# Editing a minibinder against a PIN domain protein

The target is a PIN domain-containing protein from Synechococcales.

Target sequence: MTPSLFINVVGASGVFPVVLDTCALFGPVLRDVLLEAAWDGMYRPHWSNEILAELGRNLRKLGKDDAYINHLGAELRKAFPEAIISLPSGLELGLTCDYKDRHVLAAAIAGQCSLIVTQNTRDFPGASTEPFGITVVSPSRFLCELFDLDRGQMVECLNRIAVRRTSTVEQLLNSRGLTSQAPTFTQECRTFLGLPNPTAP

Starting binder: MEKLFKDLFDLIQLQLEMQSEDPDEFFEIFVKQAAKIFKKHGMSEEVVEDLKKFLNENKEKVLEFFEEASDLYAEYLKKYE

Backbone model:
């Protein structure tokens, strides 16, 4: 028995705040799906300047220049002007998760977010997050929950992304950016749409 | 030498997360950034050029490695969903 994330996080407004960790923003296809759903109002995305700084450092390790990194940051701020969370001094010192991830948990606490979306769920043990009422989930699990909430809305999000990429929803769901980064979500979407599975491992 | 391998593994992980759709661009980034890592750790110009030559001569094997690594990475992520 697995309770829905939305039972625990959707309170008064039906739009709930979620911290997106660096890894959820790094890959362009995964980022597009997450942010398209946020643009449609399925949740409210948040990040700190520390998360954006880590994103820039990782992009630079792949040879992206300052123009690219600054452009991405500007696009994020333009699309989601209320997403930035300022971290209070010293908040990280009281946290018990892995030190390199404490700034992410601090952002969720400071922003009163009940959910952190990250590929590194093991770095946030329950003992470190449960005292703050914060749940940590993978991007794939999070997208499955959004899909369960409103399948038609998620399909429309995927369709708009595919059109912008001069592609189809089937091609998008078969892309490495989704099959490797959100495998359960892409499978559930393929099943819903009656699409064939790509070759299984 | 330990820090060299750490930087190379970091590069590999970031490339698996970026997942460029163009295999020629993907490979070119790997060669360029691996060469920069070697230079950062004090390898001579000759060693860096040997690395680039080796990677270019084995492009198909390198891309196959990344495809296999991507499948394993996806399996790992699915396990910890």
């Amino acid at each position: 028995m697995t309770p829905s994330l939305f039972i625990n996080v959707v309170g008064a407004s039906g739009v709930f705040p979620v911290v997106l960790d660096t890894c959820a923003l790094f890959g362009p296809v995964l980022r597009d799906v997450l942010l398209e759903a946020a643009w449609d109002g399925m949740y409210r995305p948040h990040w700190s300047n520390e998360i954006l700084a880590e994103l820039g450092r990782n992009l630079r390790k792949l040879g992206k220049d300052d123009a690219y990194i600054n452009h991405l940051g500007a696009e994020l701020r333009k699309a989601f002007p209320e997403a930035i969370i300022s971290l209070p001094s010293g908040l990280e010192l009281g946290l018990t998760c892995d030190y390199k991830d404490r700034h992410v948990l601090a952002a969720a606490i400071a922003g009163q977010c009940s959910l952190i979306v990250t590929q590194n769920t093991r770095d946030f043990p329950g003992a470190s997050t449960e005292p703050f009422g914060i749940t940590v989930v993978s991007p794939s699990r999070f997208l499955c929950e959004l899909f369960d909430l409103d399948r038609g809305q998620m399909v429309e999000c995927l369709n708009r992304i595919a059109v912008r990429r001069t592609s189809t929803v089937e091609q998008l769901l078969n892309s490495r950016g989704l099959t490797s980064q959100a495998p359960t979500f892409t499978q559930e979407c393929r099943t819903f749409l009656g699409l064939p599975n790509p070759t299984a491992p | 030498m330990e820090k060299l391998f750490k930087d190379l593994f970091d590069l590999i992980q970031l490339q698996l997360e970026m997942q460029s759709e163009d295999p020629d661009e993907f490979f070119e980034i790997f060669v360029k950034q691996a060469a920069k890592i070697f230079k950062k750790h004090g390898m001579s110009e000759e060693v860096v050029e040997d690395l680039k030559k080796f990677l270019n001569e084995n492009k198909e094997k390198v891309l196959e490695f990344f495809e296999e690594a991507s499948d394993l990475y996806a399996e790992y992520l699915k396990k910890y969903e």

All structures and binding effects here are computed predictions, not measurements.

## Mutant 1

Q: The binder edits are L to S at position 16 and E to I at position 75. L16 grazes target S180 and Q181, while E75 has no lasting contact. How does recognition change?

A: Predicted recognition worsens, so the starting design remains the current lead. Neither new residue engages the target, though binder L77 reaches target P183. Serine may destabilise the first helix.

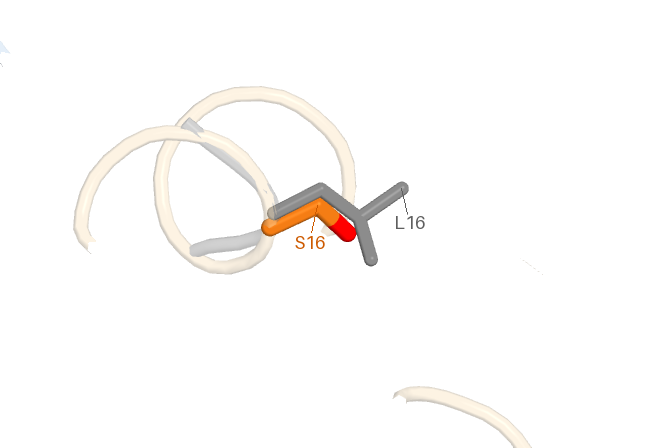
L to S at position 16, with old side chains gray, new ones orange and target residues blue, though none is near enough to appear here. Dashes in these pictures mark polar contacts in a single prediction; a bond that most other predictions lack is treated as absent in the text.

## Mutant 2

Q: Binder M18 rests against target F26, P28 and L62, and binder L77 against Q119 and Q181. What is the verdict on M to I at position 18 with L to A at position 77?

A: Detrimental, by prediction. I18 keeps methionine's partners, but A77 loses contact, and binder E67 stops packing against target R176. Alanine is probably too short to reach.

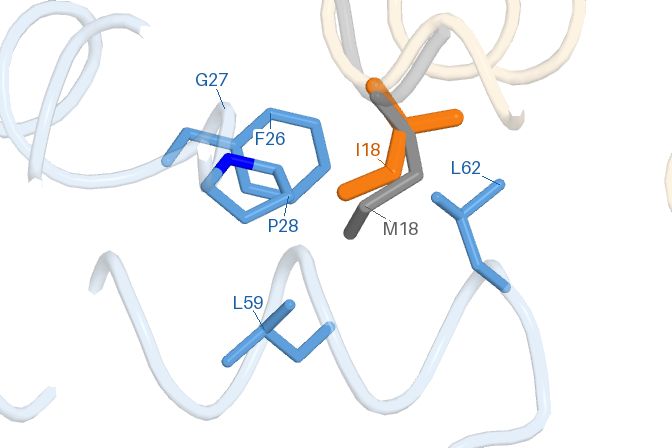
M to I at position 18, beside target F26, P28 and L62.

## Mutant 3

Q: Binder E67 forms a salt bridge with target R176, and binder Y73 brushes Q181. Do E to I at position 67 and Y to P at position 73 favour or disfavour binding?

A: They strongly disfavour predicted binding, and the mutant cannot be placed reliably. Isoleucine cannot form the salt bridge, and proline probably disrupts the third helix.

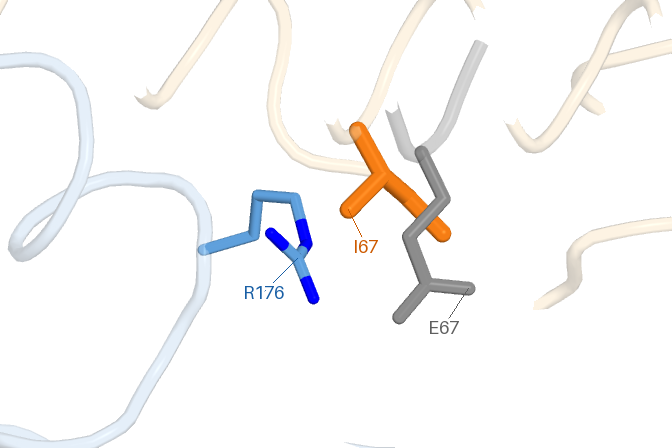
E to I at position 67, beside target R176.

## Mutant 4

Q: Binder L11 lightly touches target K61 and L62, and binder E21 skims S175. How do L to F at position 11 and E to D at position 21 alter recognition?

A: Modelled recognition worsens. F11 meets L62, while D21 contacts S175 and hydrogen-bonds to the target's R176 backbone. Binder Q33 bonds to the K61 backbone, but binder I29 leaves L62, possibly displaced by the bulky ring.

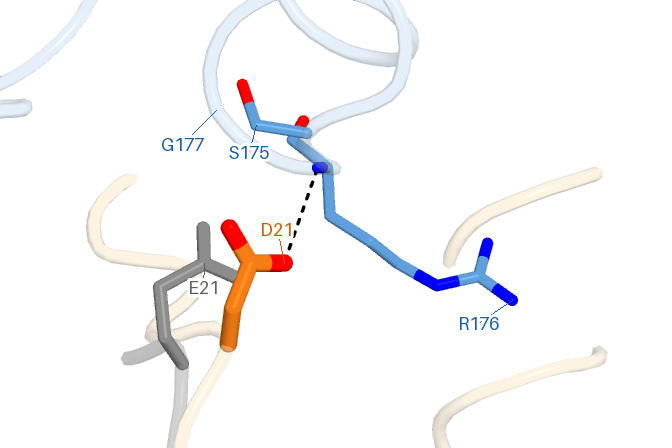
E to D at position 21, beside target S175, R176 and G177.

## Mutant 5

Q: Binder E21 skims target S175, and binder I29 leans on L62. What is the verdict on E to D at position 21 with I to S at position 29?

A: The predicted effect is detrimental. D21 still only skims S175, and S29 scarcely reaches L62. Small, polar serine probably covers that leucine poorly.

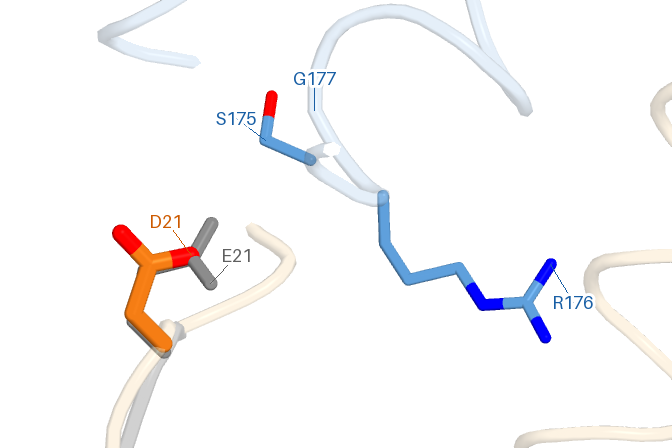
E to D at position 21, near target S175, R176 and G177.

## Mutant 6

Q: Binder L14 nestles among target F26, N58, K61 and L62, and binder L77 meets Q119 and Q181. Do L to W at position 14 and L to N at position 77 favour or disfavour binding?

A: They strongly disfavour computed binding. W14 loses N58, and binder I29 loses L62. N77 hydrogen-bonds to the target's S180 backbone and touches P183. Tryptophan may be too large for leucine's site.

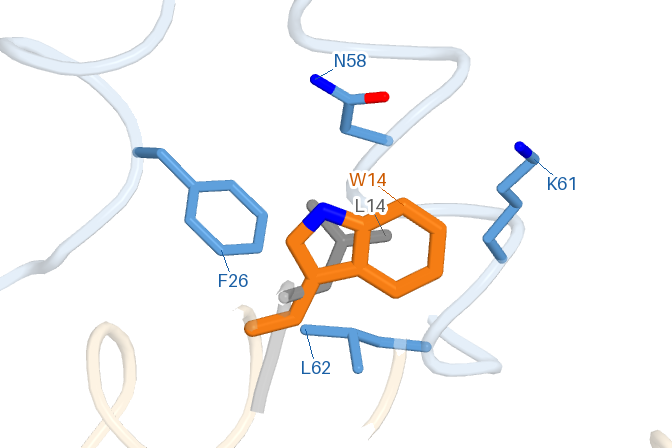
L to W at position 14, among target F26, N58, K61 and L62.

## Mutant 7

Q: Binder loop residue S20 has no stable contact, while L77 lies against target Q119 and Q181. How do S to T at position 20 and L to N at position 77 alter recognition?

A: Predicted recognition improves, and this mutant becomes the current lead. T20 stays free, while N77 hydrogen-bonds to the target's S180 backbone. Binder Y73 now meets S180, and both Y73 and the binder's E17 backbone bond to Q181. An amide plausibly suits this polar patch, though either edit could contribute.

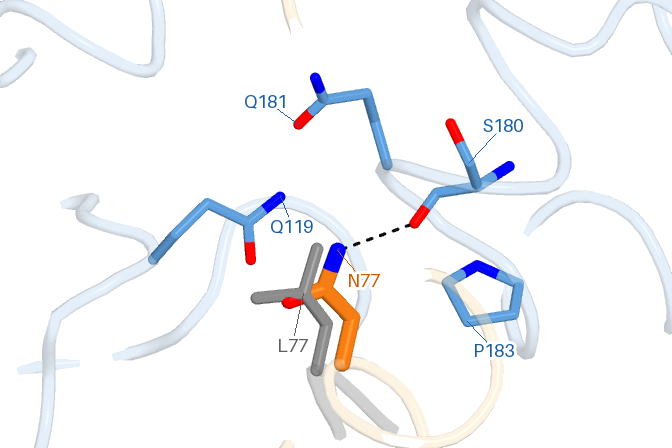
L to N at position 77, beside target Q119, S180, Q181 and P183.

## Mutant 8

Q: Binder D10 has no regular partner, while L14 contacts target F26, N58, K61 and L62. What is the verdict on D to S at position 10 with L to A at position 14?

A: Highly detrimental in the prediction. A14 retains only F26, and binder Y73 loses target Q181. Alanine probably leaves a gap, which new contacts from binder Q15 and E17 do not offset.

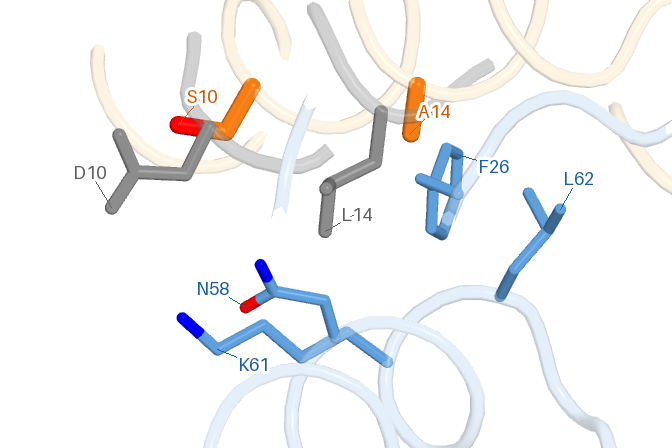
L to A at position 14 and D to S at position 10, with target F26, N58, K61 and L62.

## Mutant 9

Q: Binder E17 touches target F26 and bonds through its backbone to Q181, while binder Q33 meets K61 and L62. Do E to L at position 17 and Q to V at position 33 favour or disfavour binding?

A: They strongly disfavour modelled binding. L17 preserves its contacts, but V33 loses K61, and binder Y73 loses Q181. Short, branched valine may reduce reach and weaken the second helix.

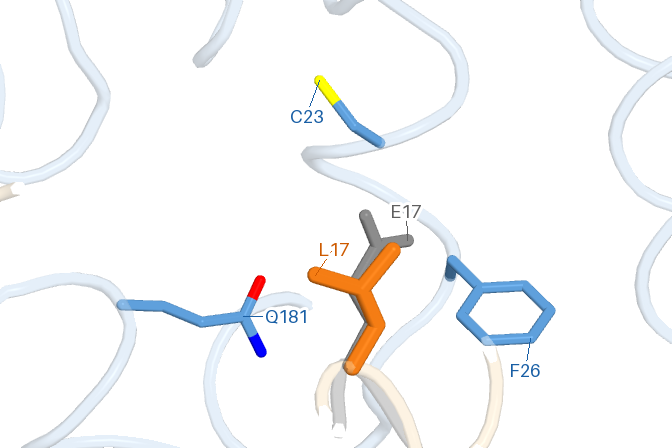
E to L at position 17, beside target C23, F26 and Q181.

## Mutant 10

Q: Binder A74 sits against target S180, and binder K78 against P183. How do A to S at position 74 and K to Y at position 78 alter recognition?

A: Recognition is predicted to worsen. Both contacts survive, and S74 hydrogen-bonds to the target's T179 backbone. Binder E17 loses its backbone bond to target Q181, perhaps reflecting a shifted fit.

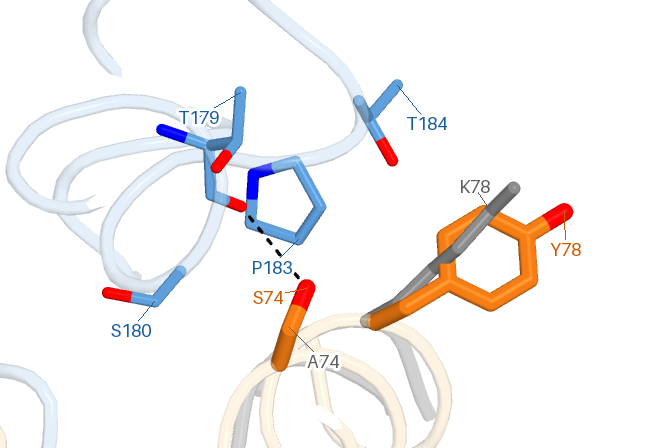
A to S at position 74 and K to Y at position 78, with target T179, S180 and P183.

## Mutant 11

Q: Binder L14 and Q33 both contact target K61 and L62, with L14 also reaching F26 and N58. What is the verdict on L to V at position 14 with Q to L at position 33?

A: The computed effect is highly detrimental. L33 keeps its partners, but V14 loses N58 and K61. Binder I29 and Y73 also lose contacts, although Q19 gains a hydrogen bond. Valine probably underfills the site.

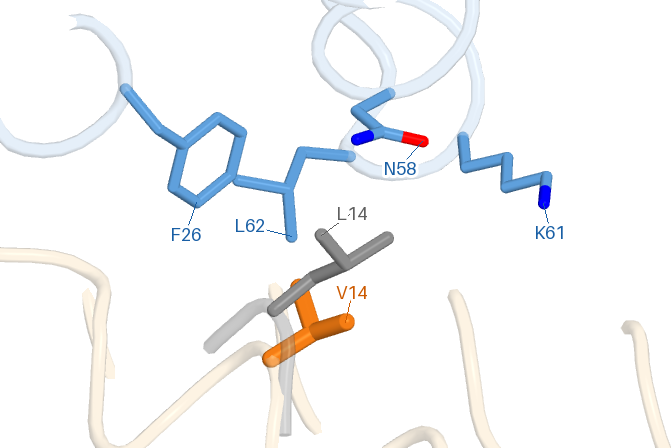
L to V at position 14, among target F26, N58, K61 and L62.

## Mutant 12

Q: Binder L14 lies among target F26, N58, K61 and L62, and binder L16 grazes S180 and Q181. Do L to Y at position 14 and L to A at position 16 favour or disfavour binding?

A: They strongly disfavour predicted binding. Y14 merely brushes F26 and L62, A16 disengages, and binder E17 and Q19 lose contacts. Tyrosine may fit badly enough to shift the first helix.

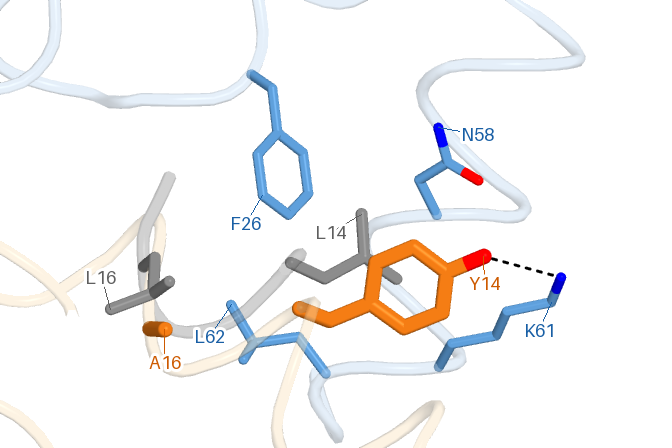
L to Y at position 14 and L to A at position 16, with target F26, N58, K61 and L62.

## Mutant 13

Q: Binder M18 covers target F26, P28 and L62, and binder E67 forms a salt bridge with R176. How do M to L at position 18 and E to D at position 67 alter recognition?

A: Modelled recognition worsens. Those interactions persist, although binder Y73 stops packing against target Q181. The contacts offer no clear explanation.

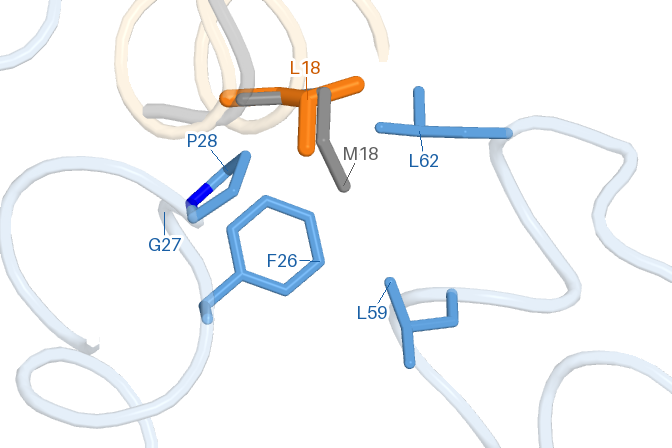
M to L at position 18, beside target F26, P28 and L62.

## Mutant 14

Q: Binder M18 contacts target F26, P28 and L62, and binder Q19 contacts R176 and G177. What is the verdict on M to L at position 18 with Q to G at position 19?

A: Roughly neutral by prediction, so the current lead stays. L18 loses F26, G19 keeps only faint contact, and binder E17 replaces Y73 in packing against target Q181. The glutamine side chain appears dispensable.

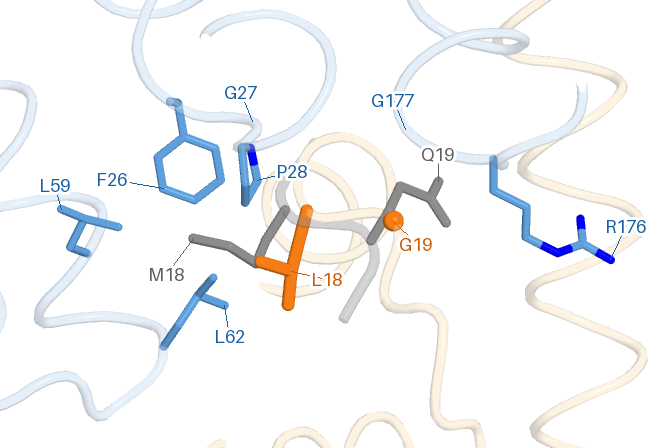
M to L at position 18 and Q to G at position 19, with target F26, P28, L62, R176 and G177.

## Mutant 15

Q: In the current lead, E21 forms a salt bridge with target R165, while binder E25 has no consistent partner. Do E to K at position 21 and E to A at position 25 favour or disfavour binding?

A: They strongly disfavour computed binding, and no dependable arrangement emerges. Lysine may be repelled by the positive R165.

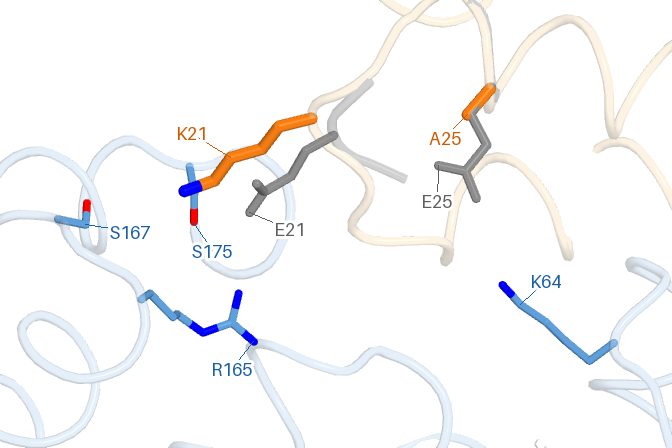
E to K at position 21 and E to A at position 25, overlaid on the current lead's pose near target K64, R165, S167 and S175.

## Mutant 16

Q: Binder Q19 touches target R176 and G177, and binder Y80 rests on R122. How do Q to G at position 19 and Y to N at position 80 alter recognition?

A: Predicted recognition improves, making this the current lead. G19 just grazes G177, and N80 hydrogen-bonds through its backbone to target T121. Target Q181 loses its bonds to binder E17 and Y73, and now lies against E17 instead of Y73. Glycine may relax the loop, or asparagine may let the helix end settle closer.

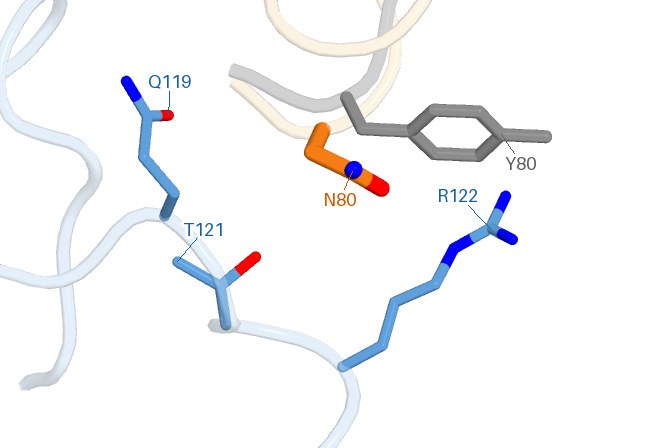
Y to N at position 80, beside target Q119, T121 and R122.

## Mutant 17

Q: Binder Q15 brushes target L62, and binder K40 makes no lasting contact. What is the verdict on Q to A at position 15 with K to D at position 40?

A: About neutral in the prediction, and neither edit is kept. A15 still brushes L62, D40 stays free, and binder Q33 gains target G63. Both positions seem peripheral.

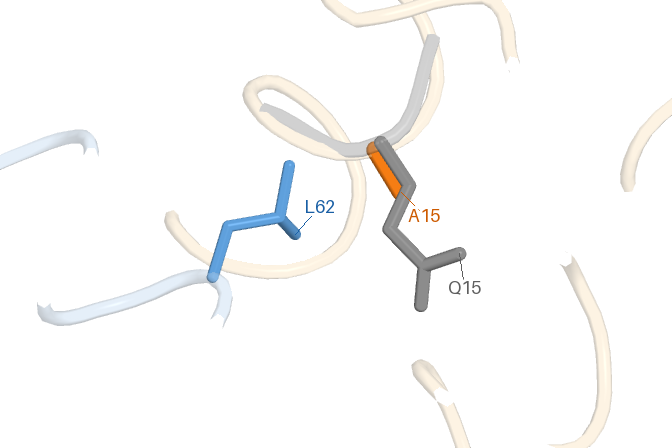
Q to A at position 15, beside target L62.

## Mutant 18

Q: Binder Q13 has no stable partner, while E17 lies against target F26 and Q181. Do Q to R at position 13 and E to M at position 17 favour or disfavour binding?

A: Neither: predicted binding is about the same, and the current lead stays. R13 remains free. M17 adds target C23 and a backbone bond to Q181, and binder E67 settles against target R176. Why these gains bring no advantage is unclear.

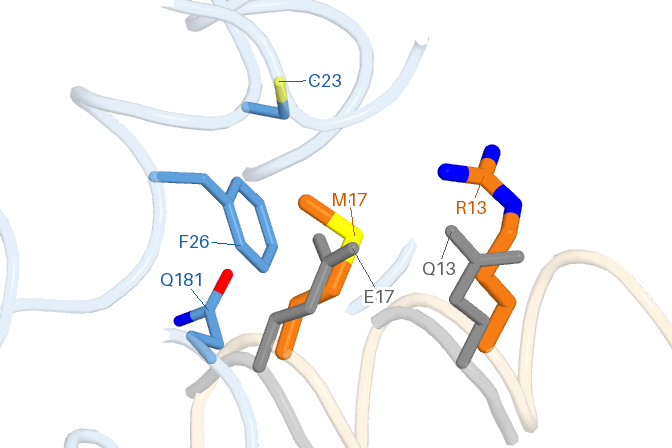
E to M at position 17 and Q to R at position 13, with target C23, F26 and Q181.

## The final design

Mutant 16 is the best overall, predicted to be far better than the start. It carries Q to G at position 19, S to T at position 20, L to N at position 77 and Y to N at position 80.

Final sequence: MEKLFKDLFDLIQLQLEMGTEDPDEFFEIFVKQAAKIFKKHGMSEEVVEDLKKFLNENKEKVLEFFEEASDLYAEYNKKNE

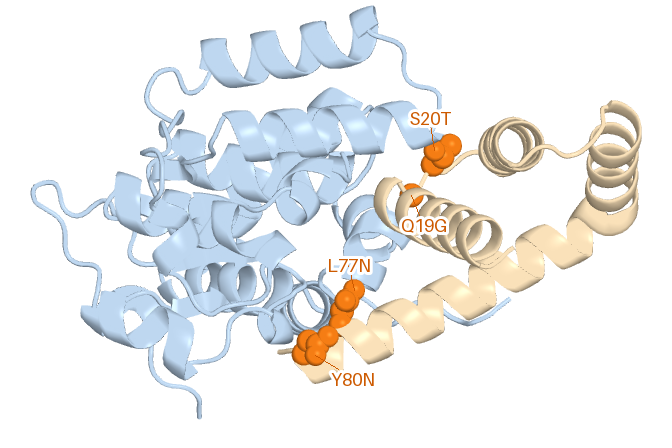
The final complex, with the target pale blue, the binder pale orange and changed side chains as orange spheres.

## What does this target want from a binder?

The predictions favour hydrophobic cover for target F26, P28 and L62, supplied by binder L14 and M18 with support from E17 and Q33. Leucine seems the right size at position 14: every larger or smaller replacement fares far worse, though each comes with another edit.

Along the binder's third helix, they favour mostly polar pairing. E67 forms a salt bridge with target R176, and N77 bonds to the backbone of target S180, against which binder Y73 and A74 rest. N80 bonds through its backbone to target T121, and binder E81 hydrogen-bonds to target S140 and T184. The binder's loop accommodates G19 and T20.

With the caution that all edits are paired, the predictions argue against proline within a helix, positive charge at position 21, and trimming the side chains at positions 29 and 33 to serine and valine. An extra contact alone is no guarantee of better predicted binding.